Student: The target is a DUF6950 domain-containing protein from Devosia, or possibly one domain of it.

Its sequence is: MARFEGFIDQQTVGFVWGQTDCALLLADWAIACGHSDPAPHLRGQYDTEDGCRAILAAAGGLPNVVQACAASIGLKPLHEPEFGAVAVIGSATNSARQWGAIWQGHKWLVRWLAKDGRPTWALFAAKPLSLWRV

The starting minibinder is: MTILEHLEENISILDEMKKSGKRDKKDIRYVRVNIEVYEELLKDYLESSPYKLYKELVSKFKKFLAQ

A model of the two together, with the target as the first chain:
Amino acid sequence: MARFEGFIDQQTVGFVWGQTDCALLLADWAIACGHSDPAPHLRGQYDTEDGCRAILAAAGGLPNVVQACAASIGLKPLHEPEFGAVAVIGSATNSARQWGAIWQGHKWLVRWLAKDGRPTWALFAAKPLSLWRV
Amino acid sequence: MTILEHLEENISILDEMKKSGKRDKKDIRYVRVNIEVYEELLKDYLESSPYKLYKELVSKFKKFLAQ
């Protein structure tokens, strides 16, 4: 989909907590698809990894945050991925290993901070914990 | 695609680079990032078939880099 490729090409800002992290990536994708901002309440509320973790913990974890954001703009849940769907993937029980992801047709695309400090795009072959049509 | 299939793809990429003698920087980074990804995903599954294959990928990658 040209919109998806254009969106990915436009992500020139590195990995920045509170701006271009994996959770806010999903919100920015929804906006690129024509929705209202599902996460205005999260923008500018943290600028560190610890700040992000504190907000997620207070909300009951990333799945709860994504569910609330999806509901706020009327996104419908899915049972199977489709191109451009958003999801939370990772461990059902370990909140430190959960990520926001977008389905690119074969794998889950996650904004990833590589160990060498450079932002990149990681591709996960994982089952989603929850997923939504965008 | 399954985790096993994705790990097999990465092993195949390394095997192809070894056979061809080409050291494609994009493929090397792709494999390196996937090793990081599956290190995190498979931490709790150390006895699983995907974890065993993950260890093979890591070993092959280290040997490839040492060439």

What is the site like?

Tutor: Its strands carry W99, W112, F124 and the stretch from T120 to L123, with charged K107, R97, K115 and D116 nearby. The binder presents mainly its second helix. It has 67 residues, so higher numbers always belong to the target. All structures and binding effects here are computed, not measured.

Student: What would you expect H6Y, V37L and L41V to do to binding?

Tutor: Probably weaken it, with no reliable placement predicted. Binder H6 rests against target K107, L123 and A125, V37 against W112 and F124, and L41 against G90. Tyrosine and leucine may crowd their spots, while valine may fall short.

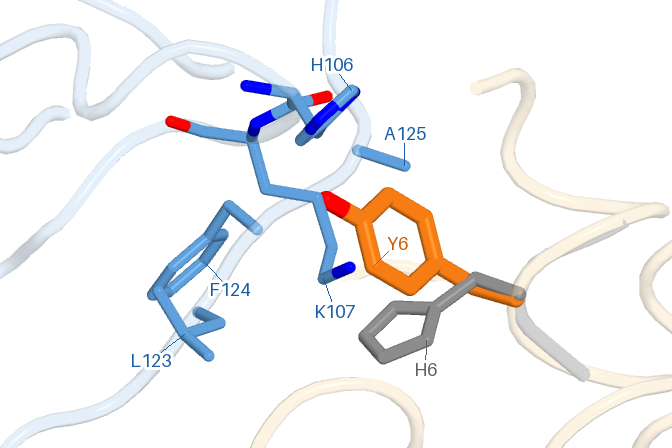
H6Y laid onto the earlier pose near K107, L123 and A125, with the old side chain gray, the new one orange and target residues blue. Throughout, dashed lines are the polar contacts of just the one model drawn; the discussion ignores those that don't recur across predictions.

Student: Suppose someone swaps in V37G, E39K and K43A. Is that an upgrade?

Tutor: No, a predicted downgrade, with an uncertain pose. Glycine removes the side chain facing the target's aromatic rings and can loosen a helix. Lysine replaces the salt bridge to target K115 with like charges, and alanine shortens the side chain touching R97. Any could contribute.

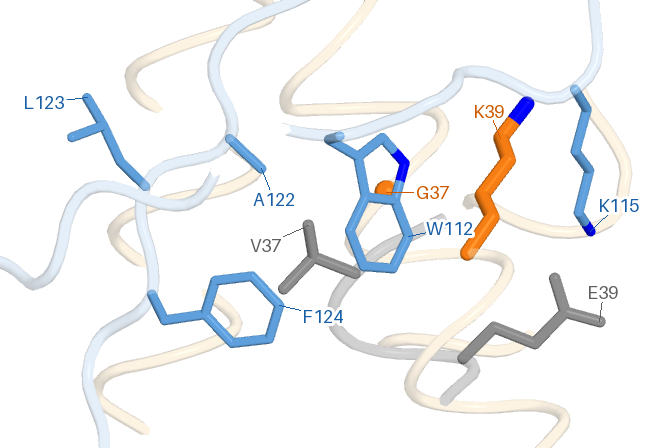
V37G and E39K laid onto the earlier pose near W112, F124 and K115.

Student: Is my colleague right that the candidate with R32M and V33I binds more poorly?

Tutor: No, it is predicted to bind more strongly, and becomes the working design. Binder R32 has no lasting contact, and methionine only grazes target D116. Isoleucine keeps valine's partners, T120 and A122, and its extra carbon may fill that space better. Neither change is isolated.

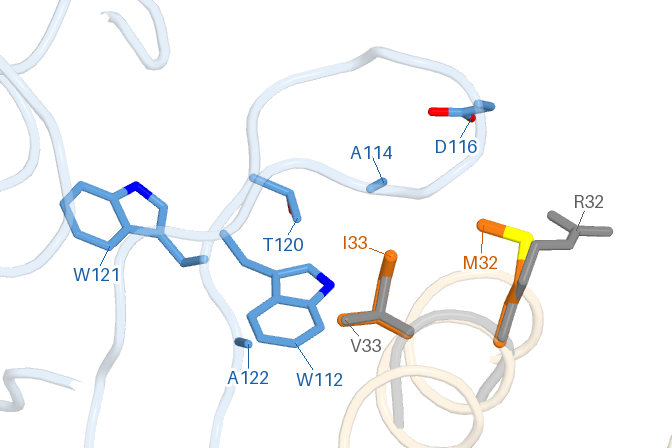
V33I and R32M near T120, A122 and D116.

Student: Are E36D, E39D and L41P together enhancing, neutral or detrimental?

Tutor: Strongly detrimental in the prediction, which settles on no pose. Binder E36 hydrogen-bonds to target W112 and the backbone of K115, while E39 pairs with K115's charge. Aspartate may be too short for either job, and proline at 41 probably disrupts the helix.

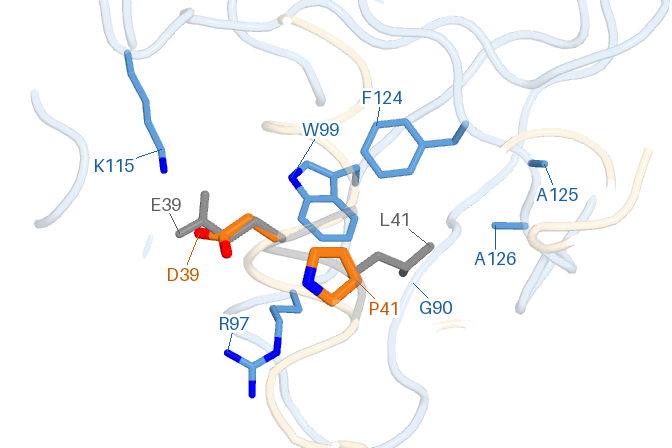
L41P and E39D laid onto the earlier pose near W99, F124 and K115.

Student: What should H6N, E40I and Y45E do to binding?

Tutor: Probably weaken it, and the modelled placement is doubtful. Binder E40 lies against target W99 and W112, where branched isoleucine may fit less well than flexible glutamate. Asparagine also removes H6's ring, while Y45 has no regular partner. The cause stays open.

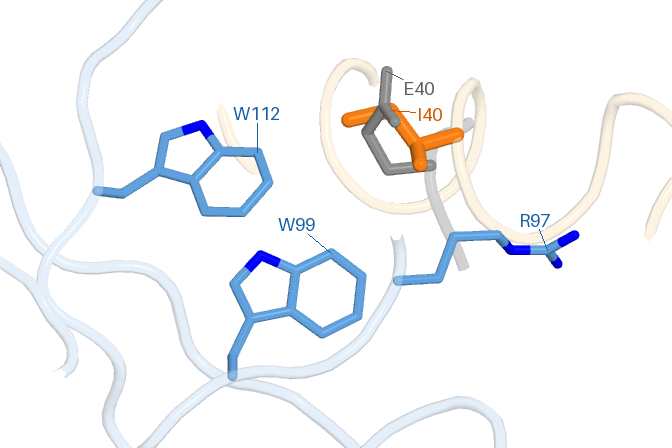
E40I near R97, W99 and W112.

Student: Would swapping in N34H, V37T and E40G be an upgrade?

Tutor: No, a large predicted downgrade, without a dependable pose. Threonine puts a hydroxyl against target W112 and F124, glycine strips away the side chain lying on the tryptophans, and histidine adds bulk where N34 brushes L123. The aromatic patch probably loses its nonpolar cover.

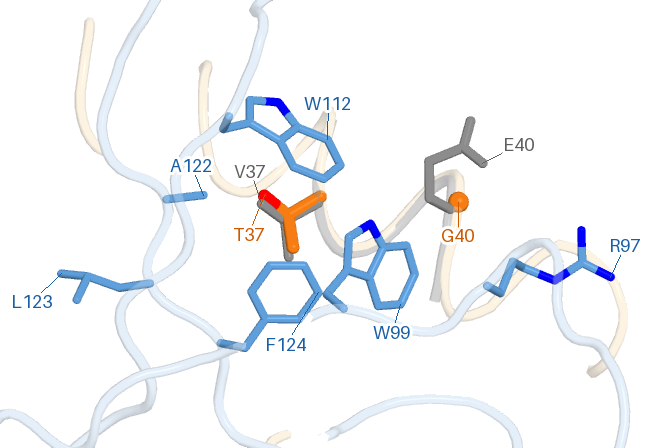
V37T and E40G laid onto the earlier pose near W99, W112 and F124.

Student: My colleague thinks K19A, Y45E and K63E make binding poorer. Is that true?

Tutor: No, predicted binding is comparable, and the working design stays. None of these binder positions holds a contact before or after, which may explain the tolerance. Elsewhere, H6 loses touch with target L123.

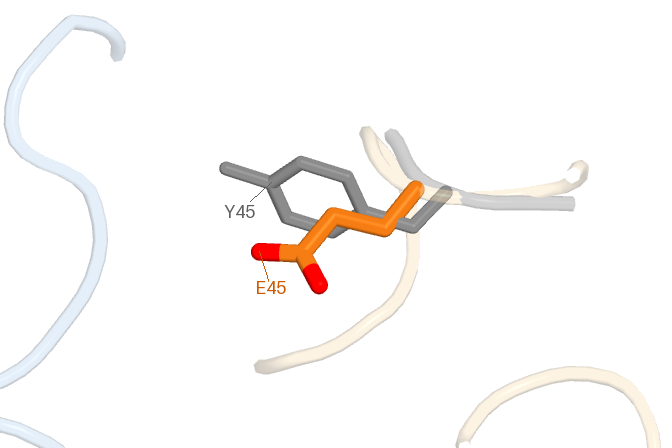
Y45E, with no target residue close enough to draw.

Student: How would you classify D24N, D27A and I33V?

Tutor: As highly detrimental to predicted affinity, with no trustworthy pose. Valine trims the side chain against target T120 and A122. Neither aspartate has a steady partner, though both may stabilize the start of the second helix. Contacts alone don't explain so large a drop.

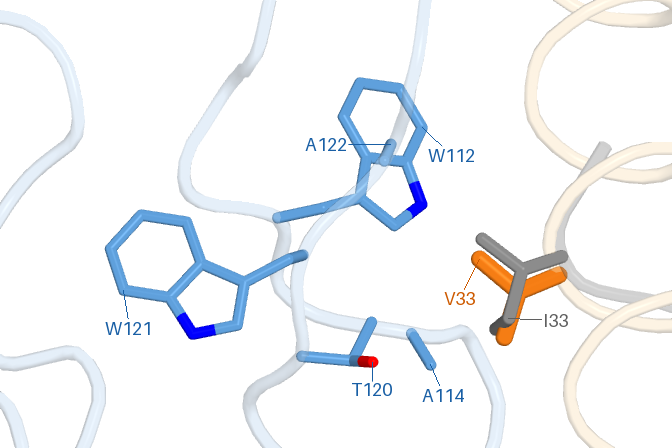
I33V near W112, T120 and A122.

Student: What do you expect from L4S and I33V?

Tutor: Probably weaker binding, in a different pose. Binder L4 has no persistent contact, and serine just brushes the target's E5. Valine only skims T120 and W121, whereas isoleucine sits against T120 and A122. This fits a preference for isoleucine, though L4S may contribute.

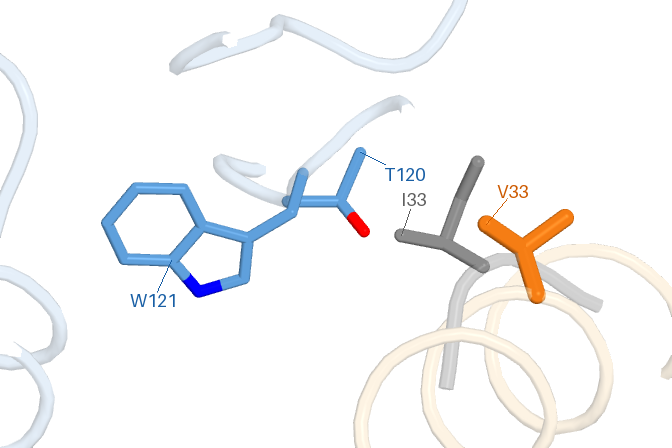
I33V near T120 and W121, with the old binder laid onto the new pose.

Student: Suppose H6Y, L41R and D44E go in. An upgrade?

Tutor: No, a steep downgrade in the model, which cannot place the binder reliably. Tyrosine again enlarges position 6, and arginine brings charge to L41's largely nonpolar surroundings. Binder D44 hydrogen-bonds to target N94 and pairs with R97, a geometry that longer glutamate might spoil.

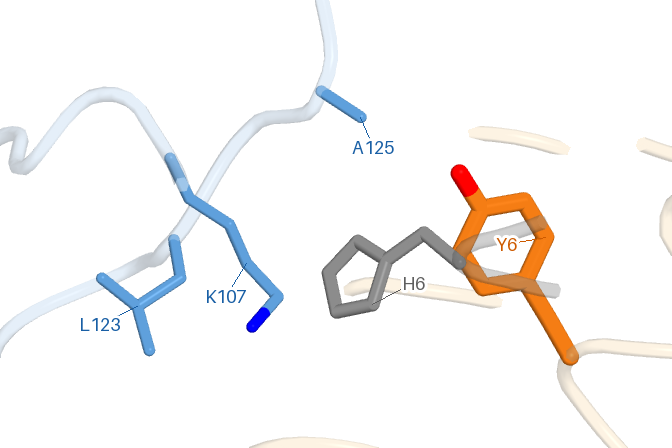
H6Y laid onto the earlier pose near K107, L123 and A125.

Student: Does the candidate with E9D and E39Q bind more poorly, as my colleague thinks?

Tutor: Yes, far more poorly by prediction, and its pose is unresolved. Glutamine keeps E39's length but lacks the charge for its salt bridge with target K115. That seems the likelier cause, although shortening E9 may also lose a faint contact with K107.

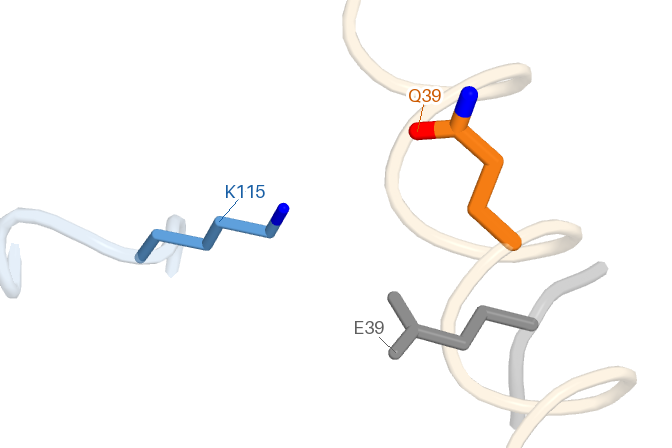
E39Q near K115.

Student: Enhancing, neutral or detrimental: M1I, R29Q and E36Q?

Tutor: Very detrimental, as computed, with no convincing placement. Binder R29 sits near the like charge of target R118, but also forms a salt bridge with D116, which glutamine cannot. Neutralizing E36 may weaken its hydrogen bonds, and isoleucine may alter M1's contact with K107.

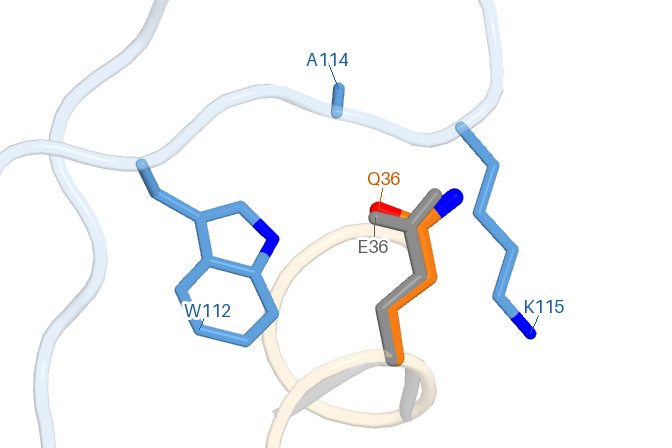
E36Q laid onto the earlier pose near W112, A114 and K115.

Student: What would H6N, Y45E and P50E do to binding?

Tutor: Probably strengthen it greatly, and this becomes the working design. Asparagine gives up histidine's contacts with target K107 and L123, stays against A125 and hydrogen-bonds to its backbone. Binder Y30 gains a hydrogen bond to K107, N34 gains one to L123's backbone, and I3 meets A126, although E40 leaves W112.

Positions 45 and 50 make no steady contact before or after, so the smaller residue at 6 plausibly lets the binder settle closer, though P50E could help indirectly. H6N and Y45E also appear in the weaker candidate with E40I, which casts suspicion on that isoleucine.

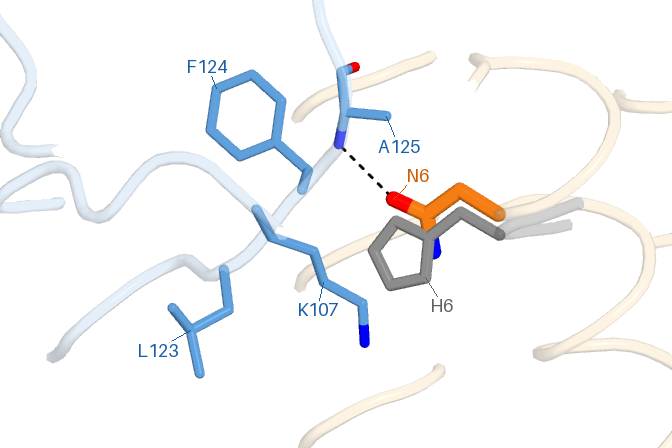
H6N near K107, L123 and A125.

Student: Would I33V with E40Y be an upgrade?

Tutor: No, a major predicted downgrade, leaving the pose in doubt. Binder I33 now touches target W112 as well as T120 and A122, so valine may leave a gap. E40 lies against W99 with its backbone bonded to R97, and a tyrosine ring may not fit there.

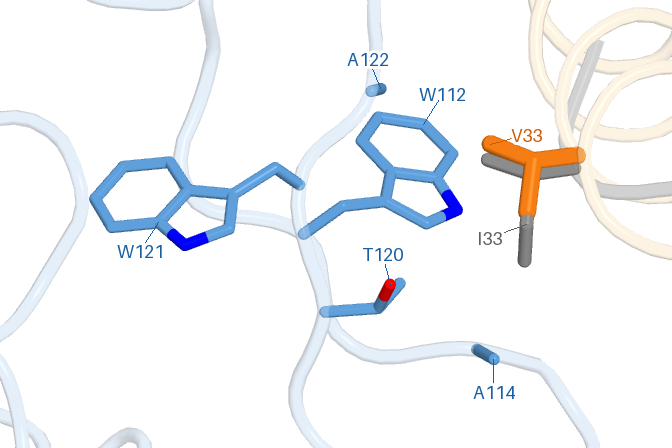
I33V near W112, T120 and A122.

Student: My colleague expects poorer binding from E39F, E40D and K43R. Do you agree?

Tutor: Yes, the prediction is much poorer and offers no firm pose. Phenylalanine cannot form the salt bridge to target K115, aspartate offers W99 less surface, and arginine keeps a positive charge beside R97. Their separate effects are unknown.

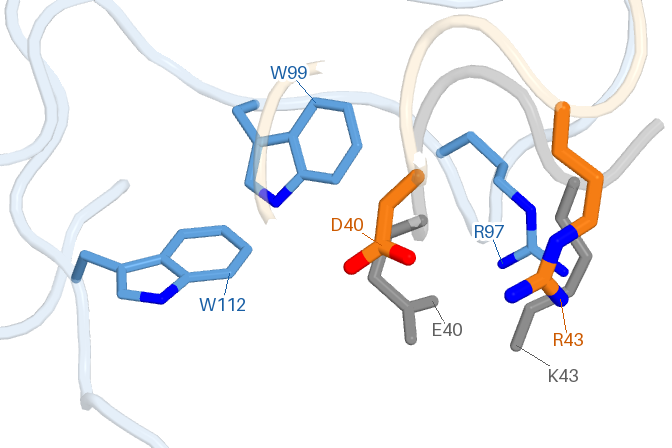
E40D and K43R laid onto the earlier pose near R97, W99 and W112.

Student: How do you class Y30R, I33Y and E36R?

Tutor: As severely detrimental to modelled binding, with an unreliable placement. Arginine at 30 replaces a hydrogen bond to target K107 with like charge. At 36 it cannot accept glutamate's hydrogen bonds and may repel K115. Tyrosine probably overfills position 33.

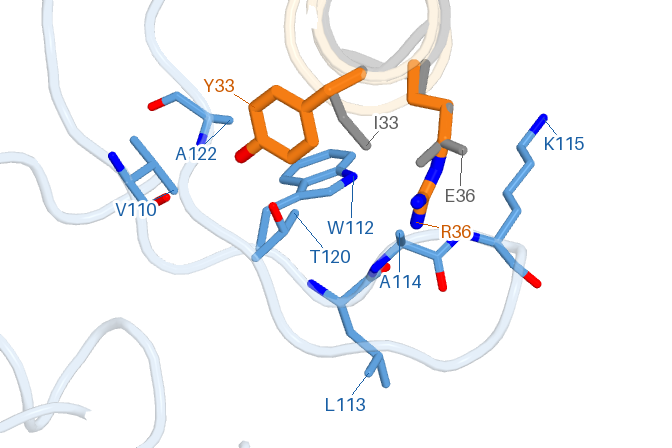
I33Y and E36R laid onto the earlier pose near W112, K115, T120 and A122.

Student: What do you expect S20T and K43M to do?

Tutor: Probably nothing, so they are not kept. Binder position 20 holds no contact either way. Methionine still touches target R97, without lysine's like charge, and E40 regains W112, but D44 loses its salt bridge to R97. These effects may cancel.

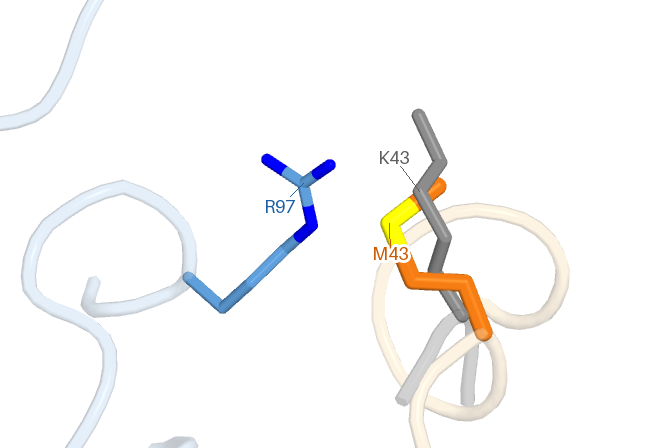
K43M near R97.

Student: Which design is best overall?

Tutor: The one carrying H6N, R32M, V33I, Y45E and P50E. It is predicted to bind far better than the start, with a confidently modelled interface.

Its sequence is: MTILENLEENISILDEMKKSGKRDKKDIRYVMINIEVYEELLKDELESSEYKLYKELVSKFKKFLAQ

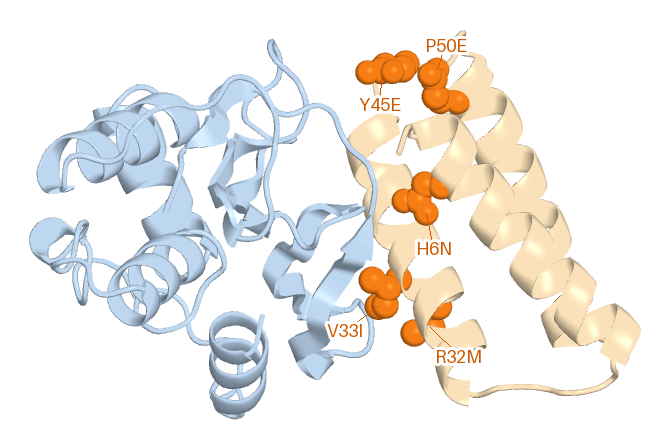
The whole final complex, with the target pale blue, the binder pale orange and side chains that differ from the start as orange spheres.

Student: What does this target want from a binder?

Tutor: The predictions favor medium-sized nonpolar side chains along the second helix: isoleucine at 33 against target W112, T120 and A122, valine at 37 against W112 and F124, and leucine at 41 against G90, W99 and A126. They also favor hydrogen bonds to the target's backbone, from binder N6 and Y38 to A125 and from N34 to L123.

Around these, the favored design keeps glutamate at 36 for W112 and K115, at 39 for K115's charge, and at 40 against W99. Binder R29 pairs with D116, D44 with R97, and E9 and Y30 engage K107. Positions 19, 20, 43, 45 and 63 look more tolerant.

Because changes come in groups, individual preferences remain inferences. The predictions argue against shortening or neutralizing the glutamates at 36, 39 and 40, resizing 33 or 37, putting tyrosine at 6, aiming positive charge at the target's lysines, and placing glycine or proline in the binding helix.